A cysteine near the end of a short helix, with a glycine-containing loop just beyond it, was the most distinctive residue at this site on a winged helix-turn-helix domain-containing protein from Streptomyces. The binder was an antibody Fv. All structures and binding effects described here, however plausible, were computed and never measured.

Target: MQETVRRPGRPRDPRVIARDETIYQLIADGRRTRSELAACTGLDRTAVQLSCQRLHRAGRIRQCLVNGSVSWSVADGTPCP

Starting Fv: VH: QVQLVQSGAEVKKPGSSVKVSCKASGGSITSFATSWVRQAPGQGLEWMGWIVTLLGYTNYAQKFQGRVIITADESSNTAYMELNSLKSEDTAVYYCAKKDLPLLRSSSRKSINGLDIWGQGTMVTVSS VL: DIVLTQTPLSLPVSLGDQASISCRSSQSVNLSDGYNVLHWYLQKPGQSPKLLIYKISNRLSGVPDRFSGSGSGTDFTLKISRVEAEDLGVYFCSQQDSNNKITFGAGTKLELK

Here is the predicted structure of the unmutated complex.
């Protein structure tokens, strides 16, 4: 991915914000894995992972491990599926 | 139905650049990814990259990384492919093509996920 | 990078013959997350390619039922049960990897004997 290396003190790129919000919405709609999210968005797996990491650090999504694989869920206080 | 109409044929000298346009009608370029595929005379198809316009995201084939720039202008509903530092082996027909993405279809989980609509092609000839 | 190997590269036929075109992928397809995006295209001389079969076996609307796609893992096949003149041209398989990069096979030219 060549889109962003976020610099300290700069506003986030609006297109990166749009990607993060799109990824959040897909997770809220039940998409769980990096592969599903890549397929839905056209982003590569690295770009999806970076969006998920940002959403995770912001407390909006949580990581669930399902059979040793990463699965993402909205951070709404419910148990992992 | 979406239609894609490309700019006309171009003749270029080695070392120059070319920018091919792909104007969409019957749908917004924010509703799909726009892919670029080229075909040298008598040869097969070679994917160059695409843009997911809504997300401002470009994905390039490794072979073209650093030489190709794919952009889109929502106000004119037009995607562009620019290829720099042209060589004779860049002589080819350049196609744009539409790919649906599930994120942009609120009612459908049935994505074709192939390149279902193609432009007519733009011949680019690189000769001295 | 995925490499798609098509065989044969040239397939001479008579009208009415059954034709079979193979596409072998360098990556094994794992269907656990639904990520198999192998497609078949036909290109006639002087025309843009046209999508025929998407996701291995689904015919695009308007594609005759004499076309069928099949396969799994690394091996995929396009069959034409009875070749008609309008079917002549070059057939390409394509596959999308997990980073959404697209690869095409080299093509199979279906032509009259």
């Amino acid at each position: 991915m060549q889109e962003t290396v976020r610099r300290p003190g700069r506003p986030r790129d609006p297109r990166v914000i749009a990607r993060d919000e799109t990824i959040y919405q897909l997770i809220a709609d039940g998409r769980r894995t990096r592969s599903e999210l890549a397929a839905c968005t056209g982003l590569d797996r690295t770009a999806v992972q970076l969006s998920c990491q940002r959403l995770h650090r912001a407390g909006r999504i949580r990581q669930c491990l399902v059979n040793g694989s990463v699965s993402w869920s909205v951070a709404d206080g419910t148990p992992c599926p | 139905q979406v239609q894609l109409v490309q700019s006309g044929a171009e003749v270029k000298k080695p070392g120059s650049s070319v920018k091919v346009s792909c104007k969409a009608s019957g749908g917004s370029i924010t509703s799909f990814a726009t892919s670029w595929v080229r075909q040298a005379p008598g040869q097969g198809l070679e994917w160059m990259g695409w843009i997911v316009t809504l997300l401002g995201y470009t994905n390039y084939a490794q072979k073209f990384q650093g030489r190709v720039i794919i952009t889109a202008d929502e106000s004119s509903n037009t995607a562009y492919m620019e290829l720099n530092s042209l060589k004779s082996e860049d002589t080819a027909v350049y196609y744009c093509a539409k790919k649906d993405l599930p994120l942009l279809r609120s009612s459908s989980r049935k994505s074709i996920n192939g390149l279902d609509i193609w432009g007519q092609g733009t011949m680019v000839t690189v000769s001295s | 990078d995925i490499v798609l190997t098509q065989t044969p590269l040239s397939l001479p036929v008579s009208l009415g013959d059954q034709a079979s075109i193979s596409c072998r992928s360098s990556q094994s397809v794992n269907l656990s997350d639904g990520y198999n995006v192998l497609h078949w295209y036909l290109q006639k001389p002087g025309q843009s390619p046209k999508l025929l079969i998407y996701k291995i076996s689904n015919r695009l609307s308007g594609v005759p039922d004499r076309f069928s796609g099949s396969g799994s893992g690394t091996d995929f096949t396009l069959k034409i049960s009875r070749v008609e003149a309008e079917d002549l041209g070059v057939y390409f398989c394509s596959q999308q990897d997990s980073n959404n990069k697209i690869t095409f096979g080299a093509g199979t030219k279906l032509e009259l004997k």

Numbering ran sequentially along each chain; binder residues are marked VH or VL. The cysteine, target C40, lay against CDR-H3, while CDR-H2 and CDR-L3 met the target's G42–D44 loop. Each variant was made from, and compared with, the best design so far, called the parent.

## Variant 1: VL N99R

VL N99R was strongly disfavored by the calculation. The CDR-L3 asparagine had rested against target D44 and hydrogen-bonded to the backbone of R45. With arginine, no reliable complex emerged. Although an acid lay nearby, the long, cationic side chain may have been unable to fit so close to the backbone, or been repelled by target R45.

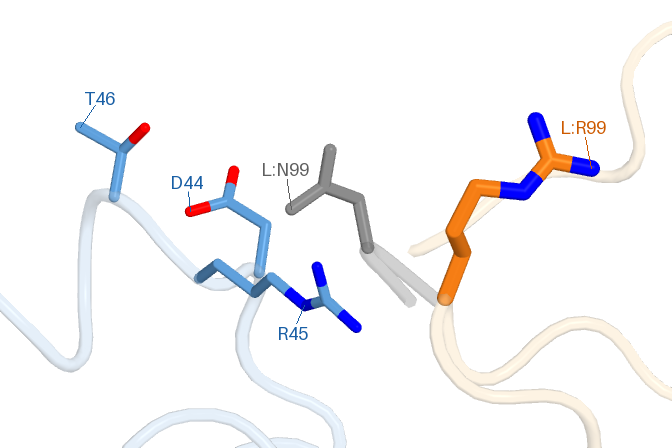
VL N99R near target D44, R45 and T46, with the old side chain gray, the new one orange and target residues blue. Each close-up shows one of several predicted models, with close polar atoms joined by dashes; the text follows the consensus of the predictions, so the two can differ.

## Variant 2: VL Y35F

VL Y35F was predicted to be harmless. The CDR-L1 tyrosine had made no consistent contact, whereas phenylalanine, lacking the hydroxyl, settled against target R31 and C40. That added packing brought no clear benefit, and the parent was kept.

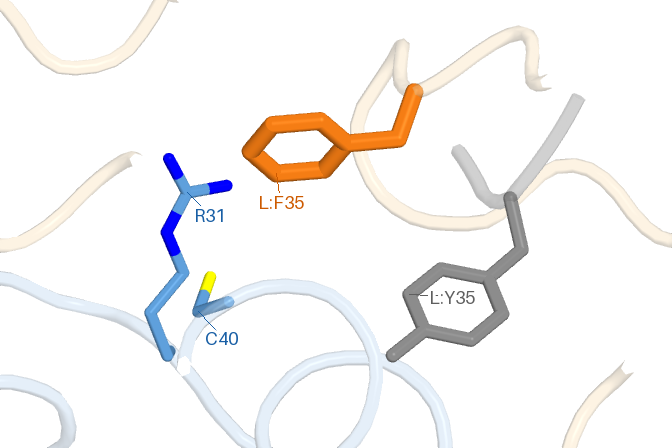
VL Y35F near target R31 and C40, with the old binder superimposed on the new pose.

## Variant 3: VL Y35W

With VL Y35W, the modelled interface neither improved nor deteriorated. Tryptophan only grazed target A39, hardly more than tyrosine had done. The position apparently had room for a larger ring but little use for it, and the mutation was dropped.

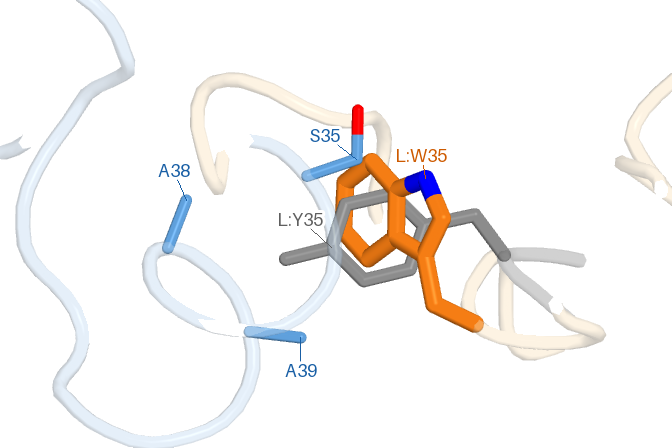
VL Y35W near target S35, A38 and A39.

## Variant 4: VL N99Y and N100K

Together, VL N99Y and N100K were expected to hurt badly. The parent's VL N99 had bonded to the backbone of target R45, and VL N100 to that of A38, G42 and L43. The variant could not be placed with any certainty. Larger side chains probably disrupted this close polar fit, though the blame could not be divided between them.

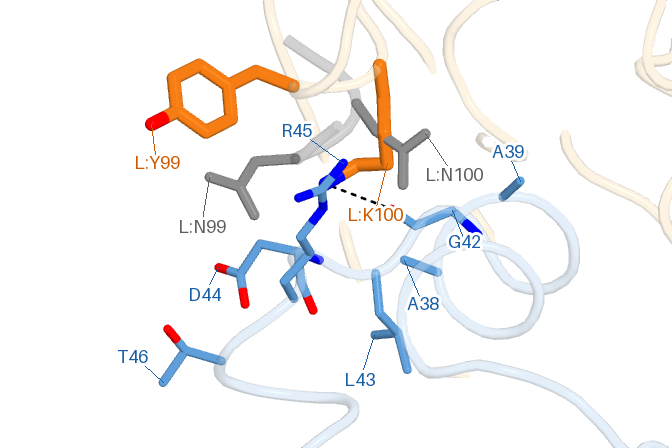
VL N99Y and N100K near target A38, G42, L43, D44 and R45.

## Variant 5: VH L103F

The modelled interface improved with VH L103F. In CDR-H3, leucine had touched target T22 and T41. Phenylalanine kept these, extended to L26 and C40, and formed a main-chain hydrogen bond with the C40 backbone. Elsewhere, VL Y35 gained a hydrogen bond to target R31. The broad ring probably filled the largely nonpolar patch between the helices more completely. This variant became the parent.

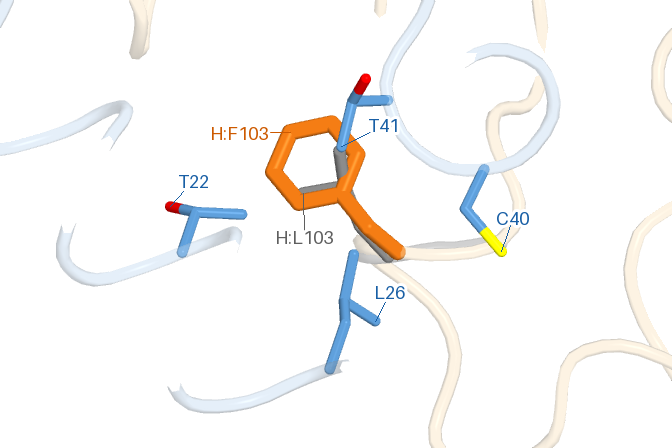
VH L103F among target T22, L26, C40 and T41.

## Variant 6: VH Y57W and L101D

The calculation heavily disfavored VH Y57W with L101D. In CDR-H2, VH Y57 had lain against target R19, G42, L43 and D44, hydrogen-bonding to both the side chain and backbone of D44. VH L101 had touched target T41. No dependable binding mode remained. Losing the tyrosine hydroxyl or putting a charge at a nonpolar contact could each have been responsible.

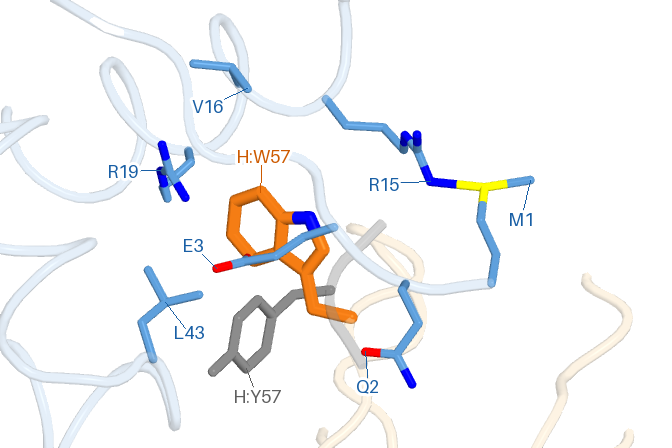
VH Y57W near target R15, R19 and L43.

## Variant 7: VH G56P and F103Q

VH G56P combined with F103Q was predicted to be very harmful. The backbone of VH G56 had hydrogen-bonded to target R19, and VH F103 had covered target T22, L26, C40 and T41. The model gave no trustworthy placement for the variant. Proline may have distorted the CDR-H2 turn, and polar glutamine may have been a poor substitute for the ring, but their effects were not separated.

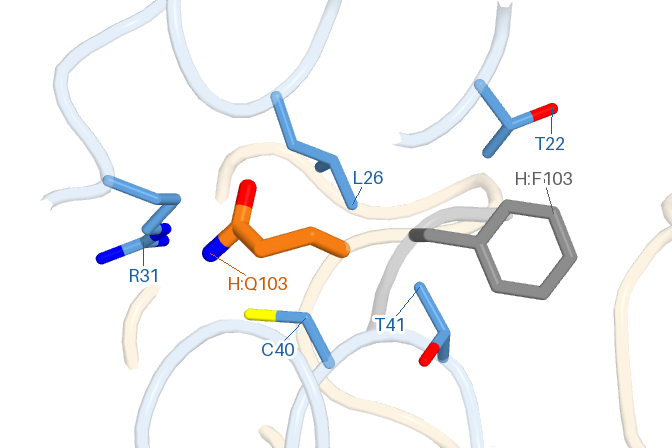
VH F103Q near target T22, L26, C40 and T41.

## Variant 8: VH P102H

VH P102H made the modelled interface deteriorate. Proline had sat against target C40, whereas histidine only brushed it, and the neighboring VH F103 lost its own packing with that cysteine. The compact, rigid proline probably helped shape CDR-H3 so that both residues could reach C40.

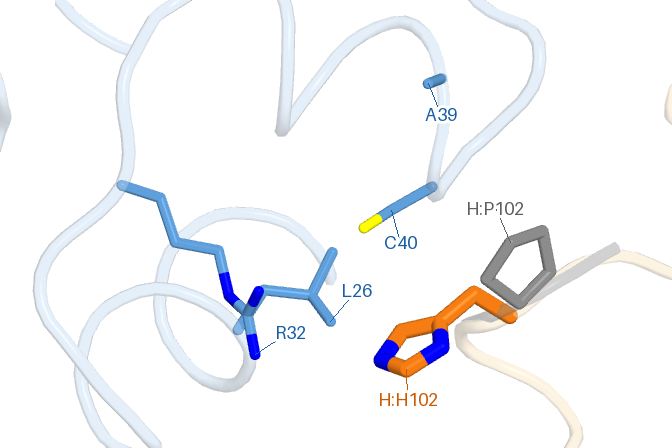
VH P102H near target L26, A39 and C40.

## Variant 9: VH L54P

The calculation was indifferent to VH L54P. Leucine and proline alike made only glancing contact with target A18. This edge of CDR-H2 seemed to contribute little and to tolerate a constrained backbone. The parent stayed unchanged.

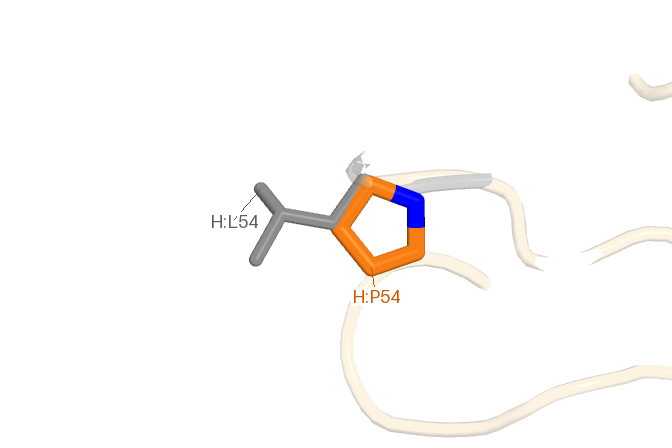
VH L54P, with no target residue close enough to be drawn.

## Variant 10: VH Y57V and F103I

Pairing VH Y57V with F103I was expected to hurt. Valine still touched target G42 and L43 but lost R19 and the hydrogen bonds to D44, while isoleucine retained only T22. The binder shifted: VH L55 exchanged target L43 for T22, VH N59 bonded to the G42 backbone, and VL N99 let go of D44 and R45. The shorter, branched side chains apparently lacked the reach of the aromatics, though neither was tested alone.

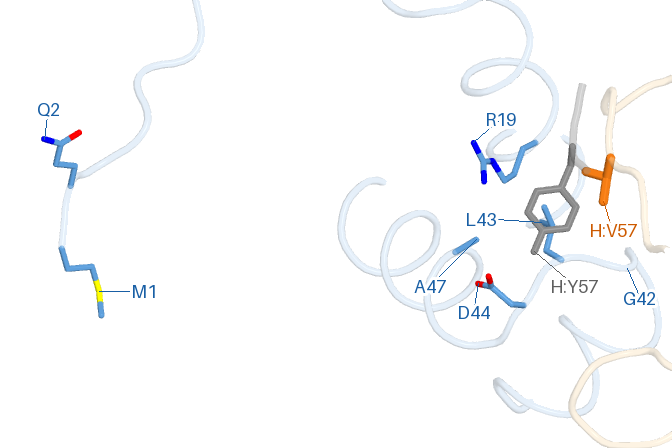
VH Y57V near target R19, G42, L43 and D44.

## Variant 11: VL N100S

VL N100S was predicted to be helpful. Serine preserved the asparagine's hydrogen bonds to the backbone of target A38 and L43. It still lay against G42 but no longer bonded to it. VH L55 also lost contact with target L43, and VL N99 with D44. These losses did not explain the gain, although a smaller side chain may have fitted the turn with less strain. The variant became the new parent.

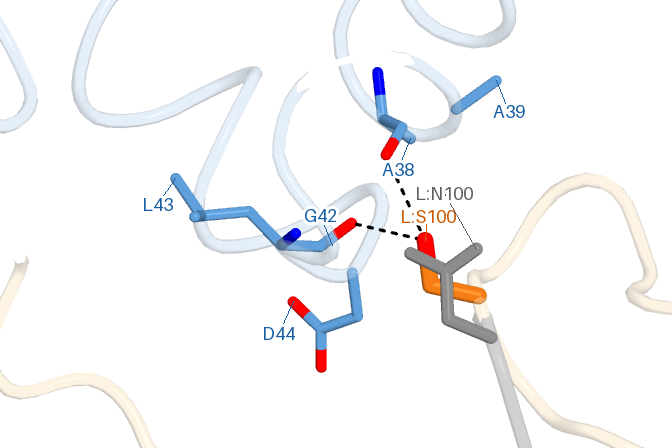
VL N100S beside target A38, G42 and L43.

## Variant 12: VL N30D and Y35L

The calculation favored VL N30D together with Y35L. Neither asparagine nor aspartate at VL 30 made lasting contact with the target. At VL 35, leucine gave up the tyrosine's hydrogen bond to target R31, stayed against R31 and C40, and additionally reached E36. A better aliphatic fit was one possible cause, and an indirect effect of the new negative charge was another. Neither was isolated, and both mutations passed into the parent.

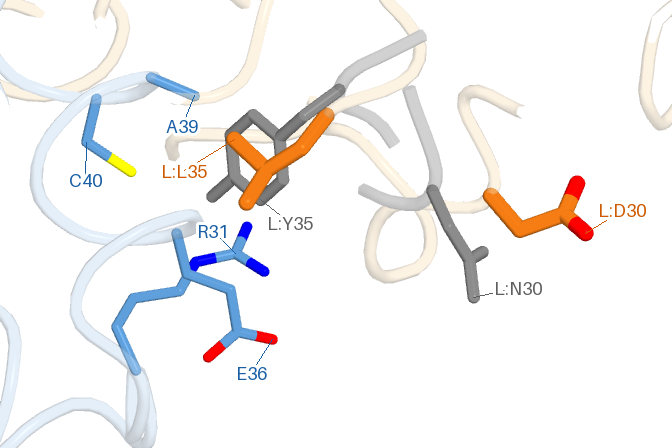
VL N30D and Y35L, shown with target R31, E36 and C40.

## Variant 13: VH V52T and VL S98R

With VH V52T and VL S98R, the modelled interface deteriorated sharply. Threonine traded the valine's contact with target G42 for a hydrogen bond to the T41 backbone. Arginine lost the serine's hydrogen bond to target R45 and merely skimmed S35, A38 and R45. New contacts from VH Y57 to target G42 and from VL N99 to D44 did not compensate. Repulsion between the arginines was plausible, but the threonine could also have contributed.

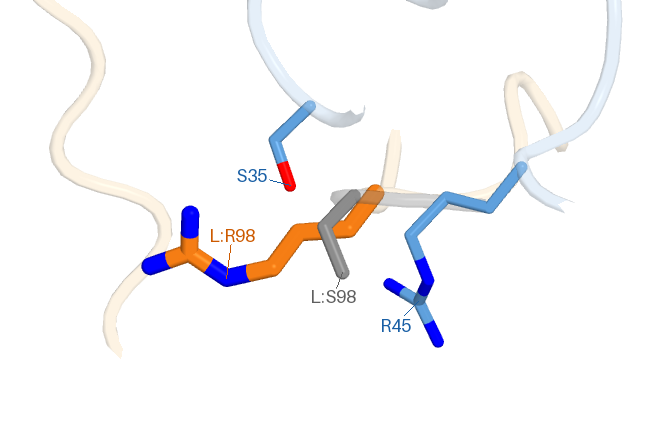
VL S98R near target S35 and R45.

## Variant 14: VH L55P

VH L55P was expected to hurt severely. Leucine had leaned on target A18 and R19, with its backbone hydrogen-bonded to R19. After the mutation, no convincing complex was found. Proline had been tolerated at neighboring VH 54, but here it probably both removed useful nonpolar surface and bent a backbone that engaged the target directly.

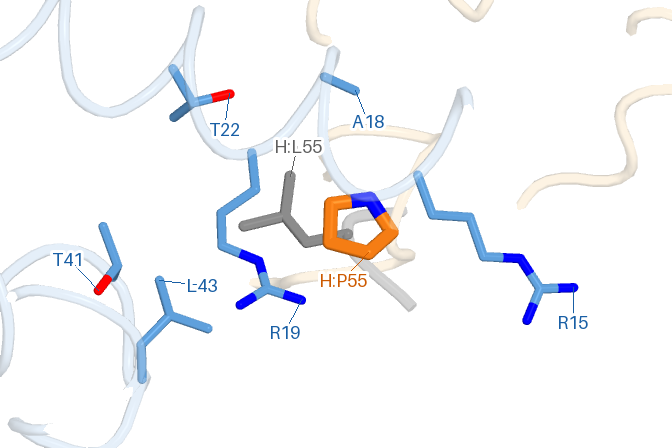
VH L55P near target A18, R19 and T22.

## Variant 15: VH P102Y and VL S100T

VH P102Y plus VL S100T was strongly disfavored. Tyrosine kept the proline's contact with target C40 and added a main-chain hydrogen bond, but VH F103 lost its packing there, as it had with histidine at VH 102. Threonine touched target A38 and G42 without the serine's hydrogen bonds to A38 and L43, perhaps because its methyl group misdirected the hydroxyl. VH L55 regained target L43, to little avail. Either mutation could have driven the decline.

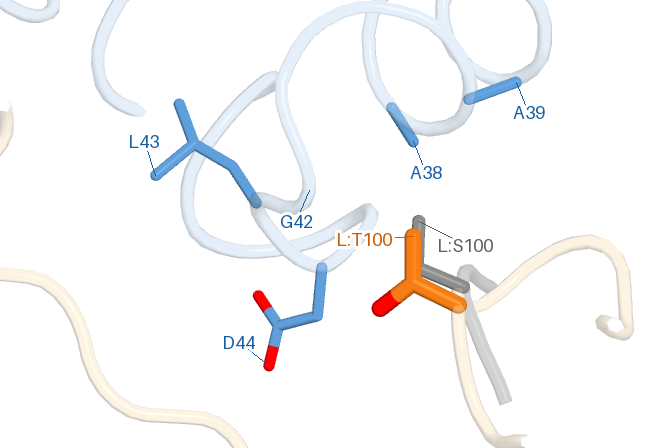
VL S100T beside target A38, G42 and L43.

## Variant 16: VL L31V and S100D

VL L31V with S100D was predicted to be highly harmful. Valine fell short of target S35, which the CDR-L1 leucine had touched, and VL L35 lost target E36. Aspartate abandoned the serine's contacts with target A38, G42 and L43, only grazing D44. A carboxylate cannot donate hydrogen bonds to backbone carbonyls and may have been repelled by D44, though its share of the damage remained uncertain.

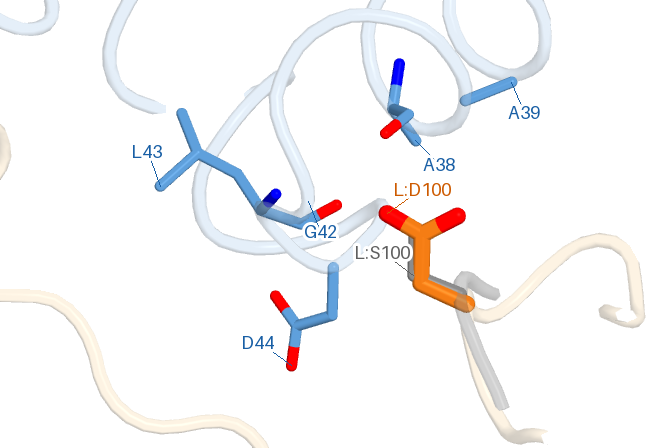
VL S100D near target A38, G42, L43 and D44.

## Variant 17: VH G56D

VH G56D was expected neither to help nor to hurt. In this parent, glycine had only lightly contacted target R15 and R19. Aspartate rested against R15, formed a salt bridge with it and made a backbone hydrogen bond to R19. The costs of desolvating a charge and replacing a flexible glycine may have offset these gains. The mutation was not kept.

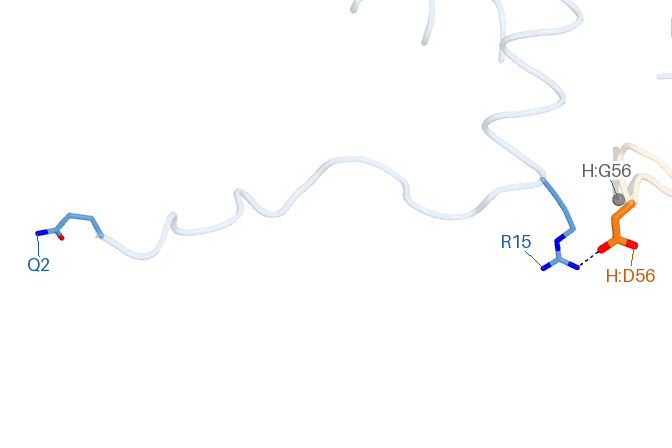
VH G56D near target Q2 and R15.

## The resulting design

Variant 12 was the best overall, carrying VH L103F and VL N30D, Y35L and N100S. Its interface was modelled with confidence, and the calculation favored it by a wide margin over the starting Fv.

Final Fv: VH: QVQLVQSGAEVKKPGSSVKVSCKASGGSITSFATSWVRQAPGQGLEWMGWIVTLLGYTNYAQKFQGRVIITADESSNTAYMELNSLKSEDTAVYYCAKKDLPFLRSSSRKSINGLDIWGQGTMVTVSS VL: DIVLTQTPLSLPVSLGDQASISCRSSQSVDLSDGLNVLHWYLQKPGQSPKLLIYKISNRLSGVPDRFSGSGSGTDFTLKISRVEAEDLGVYFCSQQDSNSKITFGAGTKLELK

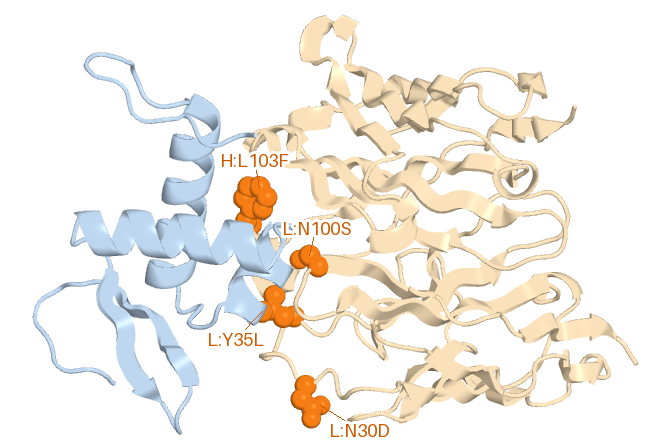
The whole final complex, with the target pale blue, the binder pale orange and side chains that differ from the start as orange spheres.

## What the target wanted

Around target C40, the predictions favored nonpolar packing: phenylalanine at VH 103, spanning T22, L26, C40 and T41, with proline beside it at VH 102. Leucine at VL 35 covered target R31, E36 and C40, although its benefit appeared only alongside VL N30D.

Along target A38 and G42–R45, they favored small, neutral hydrogen-bonding side chains, namely serine at VL 100 and the original VL S98 and N99. From CDR-H2, VH W50, V52 and N59 met target G42. The favored designs also kept leucine at VH 55 against target A18 and R19, and tyrosine at VH 57 bonding to D44.

The clearest changes to avoid were arginine at VL 99, proline at VH 55 and histidine at VH 102. Other bulky or charged residues at VL 98–100, and replacements for VH Y57 or F103, were disfavored too, but were tested only in pairs. Extra contacts at the rim, even a salt bridge to target R15, did not by themselves improve predicted binding.